# Changing a minibinder against a Pseudomonas relaxosome component

The target is a relaxosome component from Pseudomonas.

Target sequence: MAEQPPKTRVLTLRVGEDDHTEILRKTKEAGMTTSEFLRDVFINAKLTFNVKAAKPQDYHRLLFFYNKTSNNINQLAHQVNAAHRRGVISEKTYTLWLNKLTAIEALLLAGVSDAD

Starting binder: MSPEERRRKRRAQELKREIDAVKRAIKAKNVEAEKYPMSAPEWLRLQYEILGLNAKAKRLNDQLEAV

Backbone model:
Amino acid sequence: MAEQPPKTRVLTLRVGEDDHTEILRKTKEAGMTTSEFLRDVFINAKLTFNVKAAKPQDYHRLLFFYNKTSNNINQLAHQVNAAHRRGVISEKTYTLWLNKLTAIEALLLAGVSDAD
Amino acid sequence: MSPEERRRKRRAQELKREIDAVKRAIKAKNVEAEKYPMSAPEWLRLQYEILGLNAKAKRLNDQLEAV
């Protein structure tokens, strides 16, 4: 009786047209098929997603801080909305606080994106 | 209460329930993540799941405010 065939699984990737062209250029320069290139990068990447330019530990820490901050901002936004609904804060204060929370989250996201 | 106000209240209640469910999921994933070091692939996977849940919570909060 035959055991299950090894390594017959397919991974599918969608990319934009410009990225597709760049991937093909790089694989041609490396002398590899696209499958060989992607498999090598994915399986043998002792290089991080950020090839030595950004340390993996720093990215993990930033992602953690982003997640904690985003969660806290969502909780604060919920409380600010509740205070506004109860009439405890003015419309001006409400808008100001929500705008500041949004700006903080945007800055953190930009930092995580830069480290990626 | 007008019928329009009643519909808005029902929609708001639905959104609040969804937000609460997302909060519980985030808490559970944070608790699970504590089992692993920050370098572990399981820890990283959980952080990406939390990232998606935080984005969902933001969308639901925006929808709730728009009600």

All structures and binding outcomes here are predicted by computation rather than measured.

## Asparagine 61 and glutamate 65 to aspartate

Q: Binder Asn61 grazes target Asn74 and His78, and binder Glu65 grazes target Asn81, His84 and Tyr94. Is changing both to aspartate beneficial, detrimental or neutral?

A: Detrimental, by prediction, so the starting design remains the running best. No reliable pose emerges, and neither change can be blamed alone.

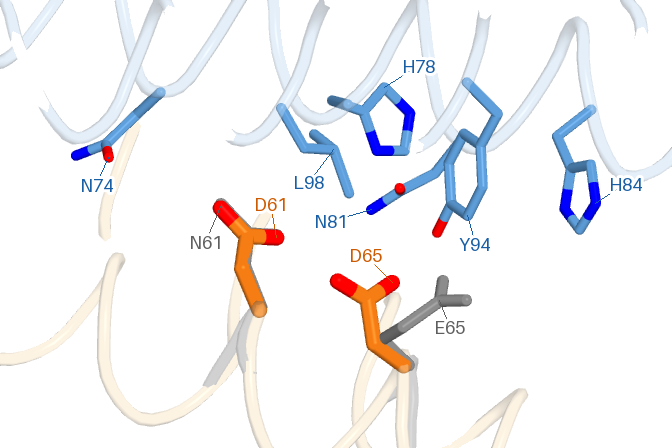
Aspartates 61 and 65 overlaid on the earlier pose, with old side chains gray, new ones orange, and target Asn74, His78, Asn81, His84 and Tyr94 blue. These views use one predicted model apiece and draw its polar contacts as dashes; a bond that most other predictions lack is treated as absent in the text.

## Asparagine 54 to proline

Q: Binder Asn54 hydrogen-bonds with target Asn67 and Asn74 and rests against Ser70 and Asn71. With proline here, is binding more or less avid?

A: Far less avid, in the prediction. No convincing complex forms, probably because proline distorts the binder's second helix and removes hydrogen-bonding groups.

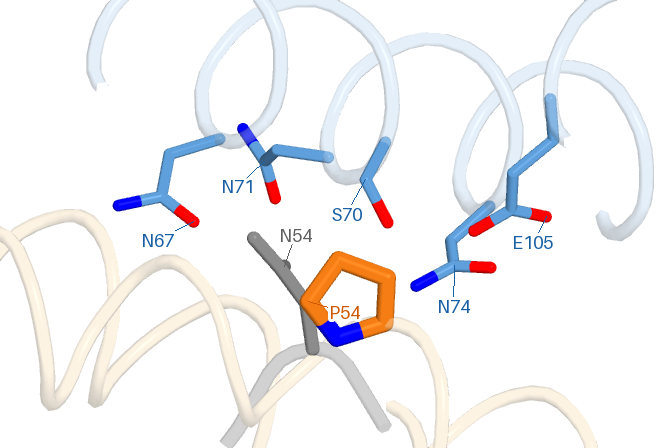
Asparagine 54 to proline on the earlier pose, near target Asn67, Ser70, Asn71 and Asn74.

## Glutamine 47 to glutamate

Q: Binder Gln47 lies against target Leu63 and hydrogen-bonds to Asn67 through both side chain and backbone. Does a glutamate variant hold on as well?

A: No, its predicted hold is far weaker, and its placement is uncertain. Glutamate keeps the shape, so the added charge or lost hydrogen-bond donor is the likely problem.

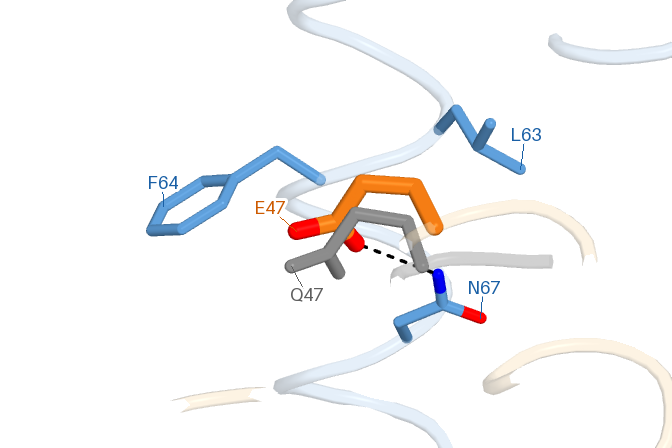
Glutamine 47 to glutamate, near target Leu63, Phe64 and Asn67.

## Glutamate 65 to alanine

Q: Binder Glu65 only brushes target Asn81, His84 and Tyr94. What's the verdict on alanine here?

A: Favorable: much stronger predicted binding, making this the running best. Ala65 itself hardly meets the target, but binder Ala57 now contacts target Asn74, and binder Asn61 gains hydrogen bonds with target Asn74 and Asn81. Removing a long, charged side chain may let the helix settle closer.

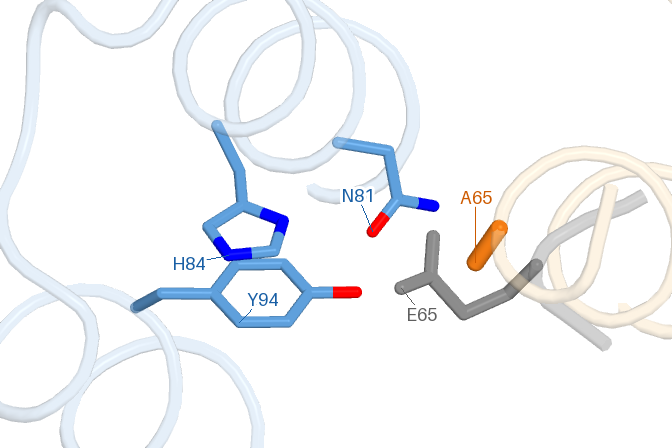
Glutamate 65 to alanine, near target Asn81, His84 and Tyr94.

## Lysine 9 to glutamate

Q: Binder Lys9, in the first helix, has no lasting target contact. How does a glutamate variant compare with the running best?

A: It is predicted to bind about the same and is not kept. Glu9 also makes no steady contact, which may explain the tolerance, although binder Asn61 loses its bond to target Asn81.

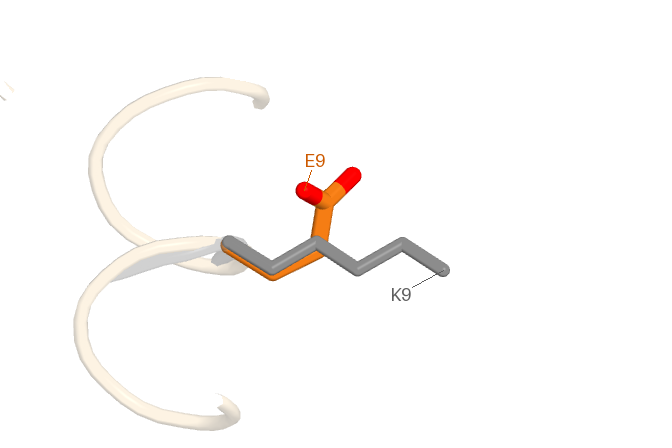
Lysine 9 to glutamate on the new pose, with no target residue close enough to draw.

## Glutamine 47 to lysine

Q: What happens when lysine replaces binder Gln47, the partner of target Leu63 and Asn67?

A: Predicted binding deteriorates sharply, leaving no trustworthy pose. Both charges fare badly here, suggesting that target Asn67 prefers a neutral amide that can both donate and accept hydrogen bonds.

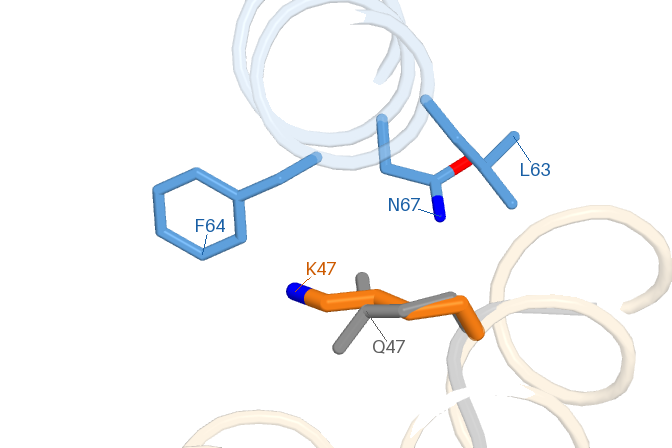
Glutamine 47 to lysine on the earlier pose, near target Leu63, Phe64 and Asn67.

## Leucine 51 to aspartate

Q: Binder Leu51 leans on target Tyr66. Is aspartate here beneficial, detrimental or neutral?

A: Strongly detrimental, by prediction, with no dependable pose. A short, charged side chain probably covers the aromatic ring poorly and is costly to bury.

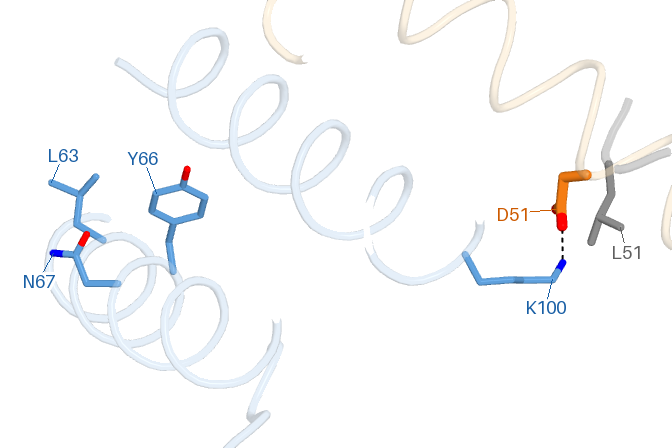
Leucine 51 to aspartate, near target Leu63, Tyr66, Asn67 and Lys100.

## Tryptophan 43 to arginine, asparagine 61 to leucine

Q: Binder Trp43 sits against target His60 and Phe64, while binder Asn61 hydrogen-bonds with target Asn74, His78 and Asn81. With arginine and leucine respectively, is binding more or less avid?

A: Far less avid, as modelled, and the pose is unresolved. Lost aromatic packing, lost hydrogen bonds or both could be responsible.

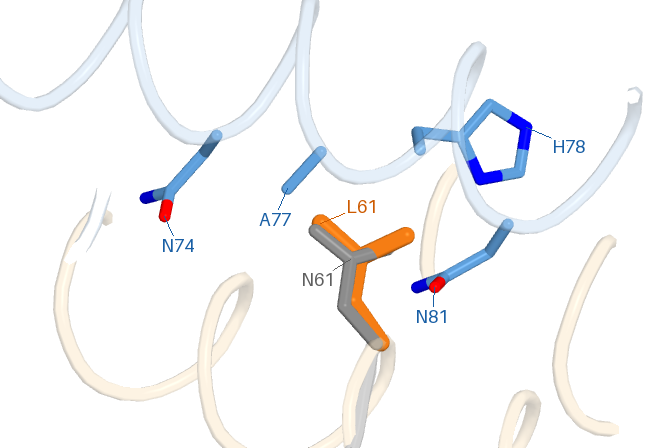
Asparagine 61 to leucine on the earlier pose, near target Asn74, Ala77, His78 and Asn81.

## Tryptophan 43 to glutamine

Q: Does the binder hold on as well when only its Trp43, against target His60 and Phe64, changes to glutamine?

A: No, the computed hold is much weaker, with no clear placement. Those target rings probably need the broad, flat surface that tryptophan offers.

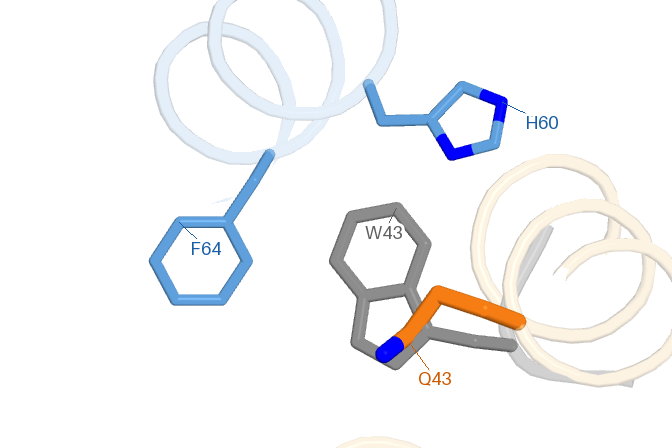
Tryptophan 43 to glutamine on the earlier pose, near target His60 and Phe64.

## Glutamine 47 to aspartate, valine 67 to leucine

Q: Binder Gln47 bonds to target Asn67, and the backbone of the binder's terminal Val67 bonds to target Arg85. What's the verdict on aspartate and leucine, respectively?

A: Unfavorable: much weaker predicted binding and no credible pose. This fits the earlier trouble with charge at binder position 47, though leucine's share is unknown.

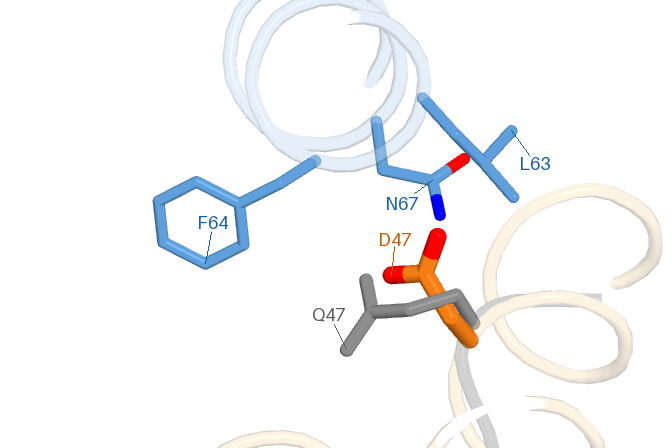
Glutamine 47 to aspartate on the earlier pose, near target Leu63, Phe64 and Asn67.

## Methionine 38 to threonine, glutamine 47 to asparagine

Q: Binder Met38, in a loop, touches target Phe64 and bonds through its backbone to target His60. How does binding compare with threonine there and asparagine replacing binder Gln47 opposite target Asn67?

A: Predicted binding is far weaker, and the complex is uncertain. The shorter amide may not reach its partner, but threonine could also contribute.

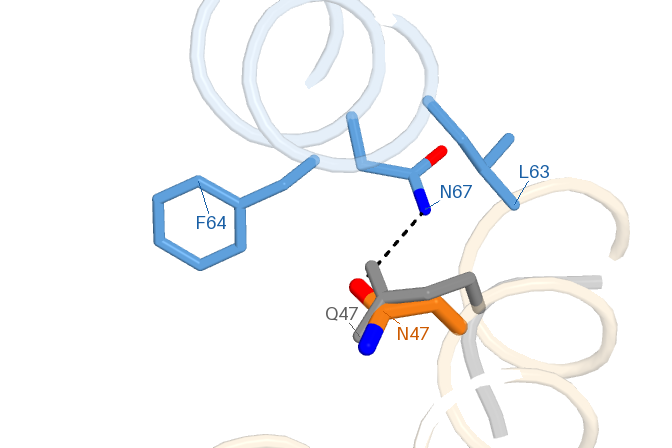
Glutamine 47 to asparagine, near target Leu63, Phe64 and Asn67.

## Methionine 38 to histidine, valine 67 to tyrosine

Q: The backbones of binder Met38 and Val67 bond to target His60 and Arg85, respectively. What happens with histidine and tyrosine in their places?

A: Predicted binding deteriorates. Binder His38 keeps its bond but lacks methionine's contact with target Phe64, and binder Tyr67 makes no steady contact. Binder Ala57, Asn61 and Leu64 lose contacts too, so either end of the interface may be loosening.

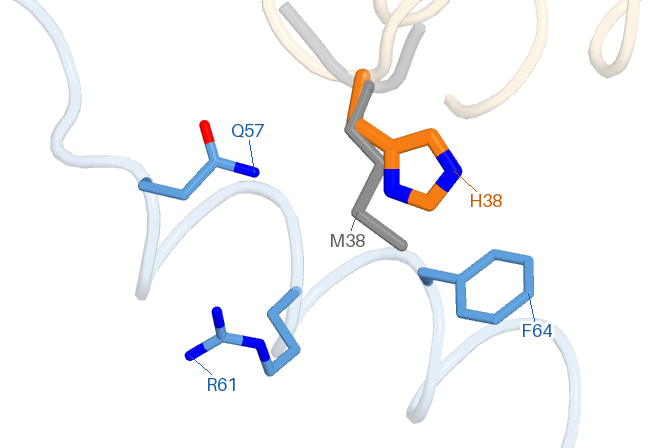
Methionine 38 to histidine, near target Gln57, Arg61 and Phe64.

## Lysine 58 to isoleucine

Q: Binder Lys58 lightly touches target Asn74 and Glu105. Is isoleucine here beneficial, detrimental or neutral?

A: Strongly detrimental in the model, with no settled pose. Such light contacts don't explain the size of the drop, though lost attraction to target Glu105 may contribute.

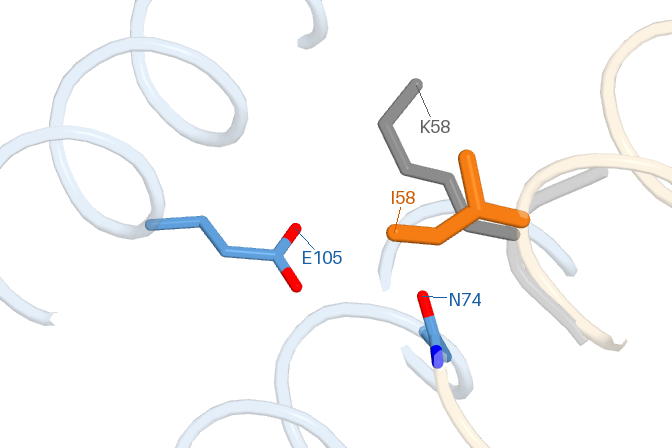
Lysine 58 to isoleucine on the earlier pose, near target Asn74 and Glu105.

## Lysine 23 to leucine, tyrosine 48 to phenylalanine

Q: Binder Lys23 skims target Gln75, while binder Tyr48 hydrogen-bonds to target Tyr59 and touches Leu63. With leucine and phenylalanine respectively, is binding more or less avid?

A: Far less avid, by prediction, without a reliable pose. Losing tyrosine's hydroxyl is a plausible cause, but neither change is tested alone.

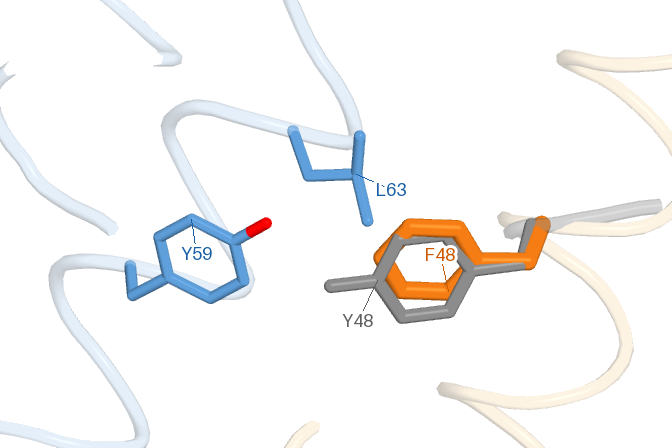
Tyrosine 48 to phenylalanine on the earlier pose, near target Tyr59 and Leu63.

## Leucine 51 to phenylalanine

Q: Does the binder hold on as well when its Leu51, against target Tyr66, becomes phenylalanine?

A: Yes, about as well in the prediction, though the change is not kept. Binder Phe51 touches target Tyr66 and also Leu109. Set beside the aspartate variant, this suggests that hydrophobicity matters more than exact shape.

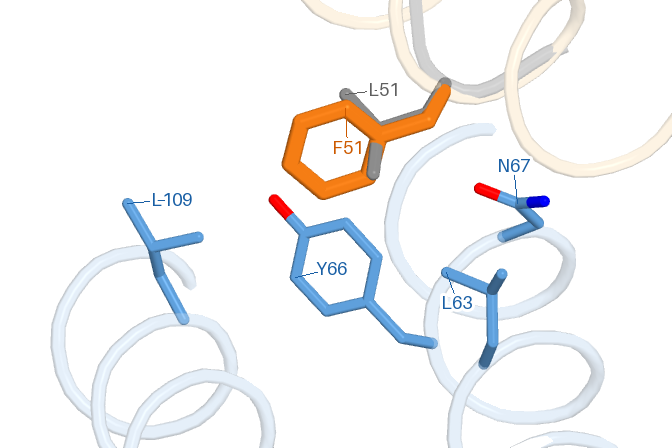
Leucine 51 to phenylalanine, near target Leu63, Tyr66, Asn67 and Leu109.

## Leucine 44 to arginine

Q: Binder Leu44 rests on target His60. What's the verdict on arginine here?

A: Unfavorable: weaker predicted binding. Arginine keeps that contact and adds a hydrogen bond to it, and binder Ala65 settles against target Asn81, so the contacts don't explain the loss. Partly burying a charge may cost more than the bond returns.

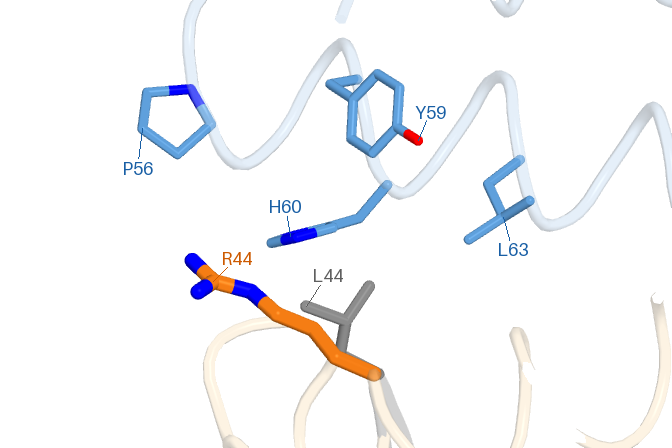
Leucine 44 to arginine, near target Pro56, Tyr59, His60 and Leu63.

## Lysine 16 to aspartate, lysine 23 to asparagine

Q: In the binder's first helix, Lys16 has no stable target contact and Lys23 grazes target Gln75. With aspartate and asparagine respectively, how does binding compare?

A: The variant is predicted to bind more tightly and becomes the running best. Binder Asp16 hydrogen-bonds to target His78, and binder Asn23 to target Asn71. Binder Ile26, Lys58 and Asn61 gain contacts with target Asn71, Glu105 and Ala77, respectively, while binder Leu64 loses its bond to target Arg85. Shorter polar side chains may help the first helix engage, though neither change earns the credit alone.

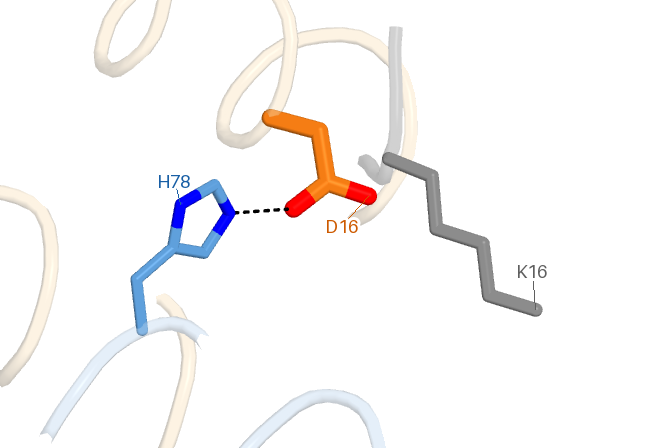
Lysine 16 to aspartate, near target His78.

## What this target wants from a binder

The best design carries glutamate 65 to alanine, lysine 16 to aspartate and lysine 23 to asparagine. It has a confidently modelled interface and is predicted to bind far better than the start.

Final binder: MSPEERRRKRRAQELDREIDAVNRAIKAKNVEAEKYPMSAPEWLRLQYEILGLNAKAKRLNDQLAAV

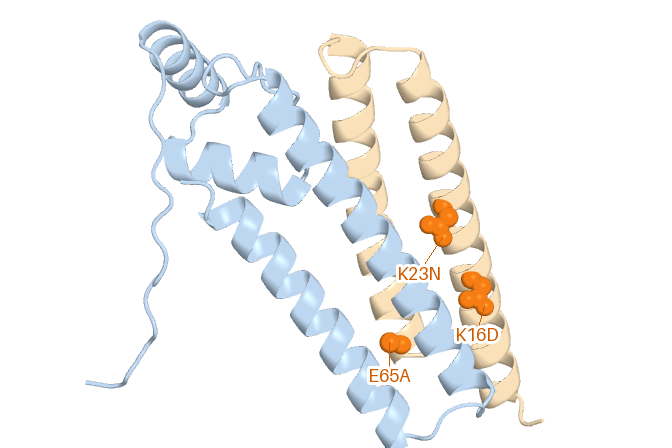
The final complex, with the target pale blue, the binder pale orange and the changed side chains as orange spheres.

The predictions favor an interface carried by the binder's second helix. At one end they favor hydrophobic packing: Trp43 and Leu44 around target His60, and leucine or phenylalanine at 51 against target Tyr66. Neutral amides at binder positions 47, 54 and probably 61 suit the target's row of asparagines. Binder Lys58 appears worth keeping, as do Met38 and Tyr48 on less direct evidence.

They also favor a small side chain at binder position 65, and the pair Asp16 and Asn23 facing target His78 and Asn71. They argue against charge at binder positions 44, 47 and 51, proline at 54, and giving up the aromatic ring at 43.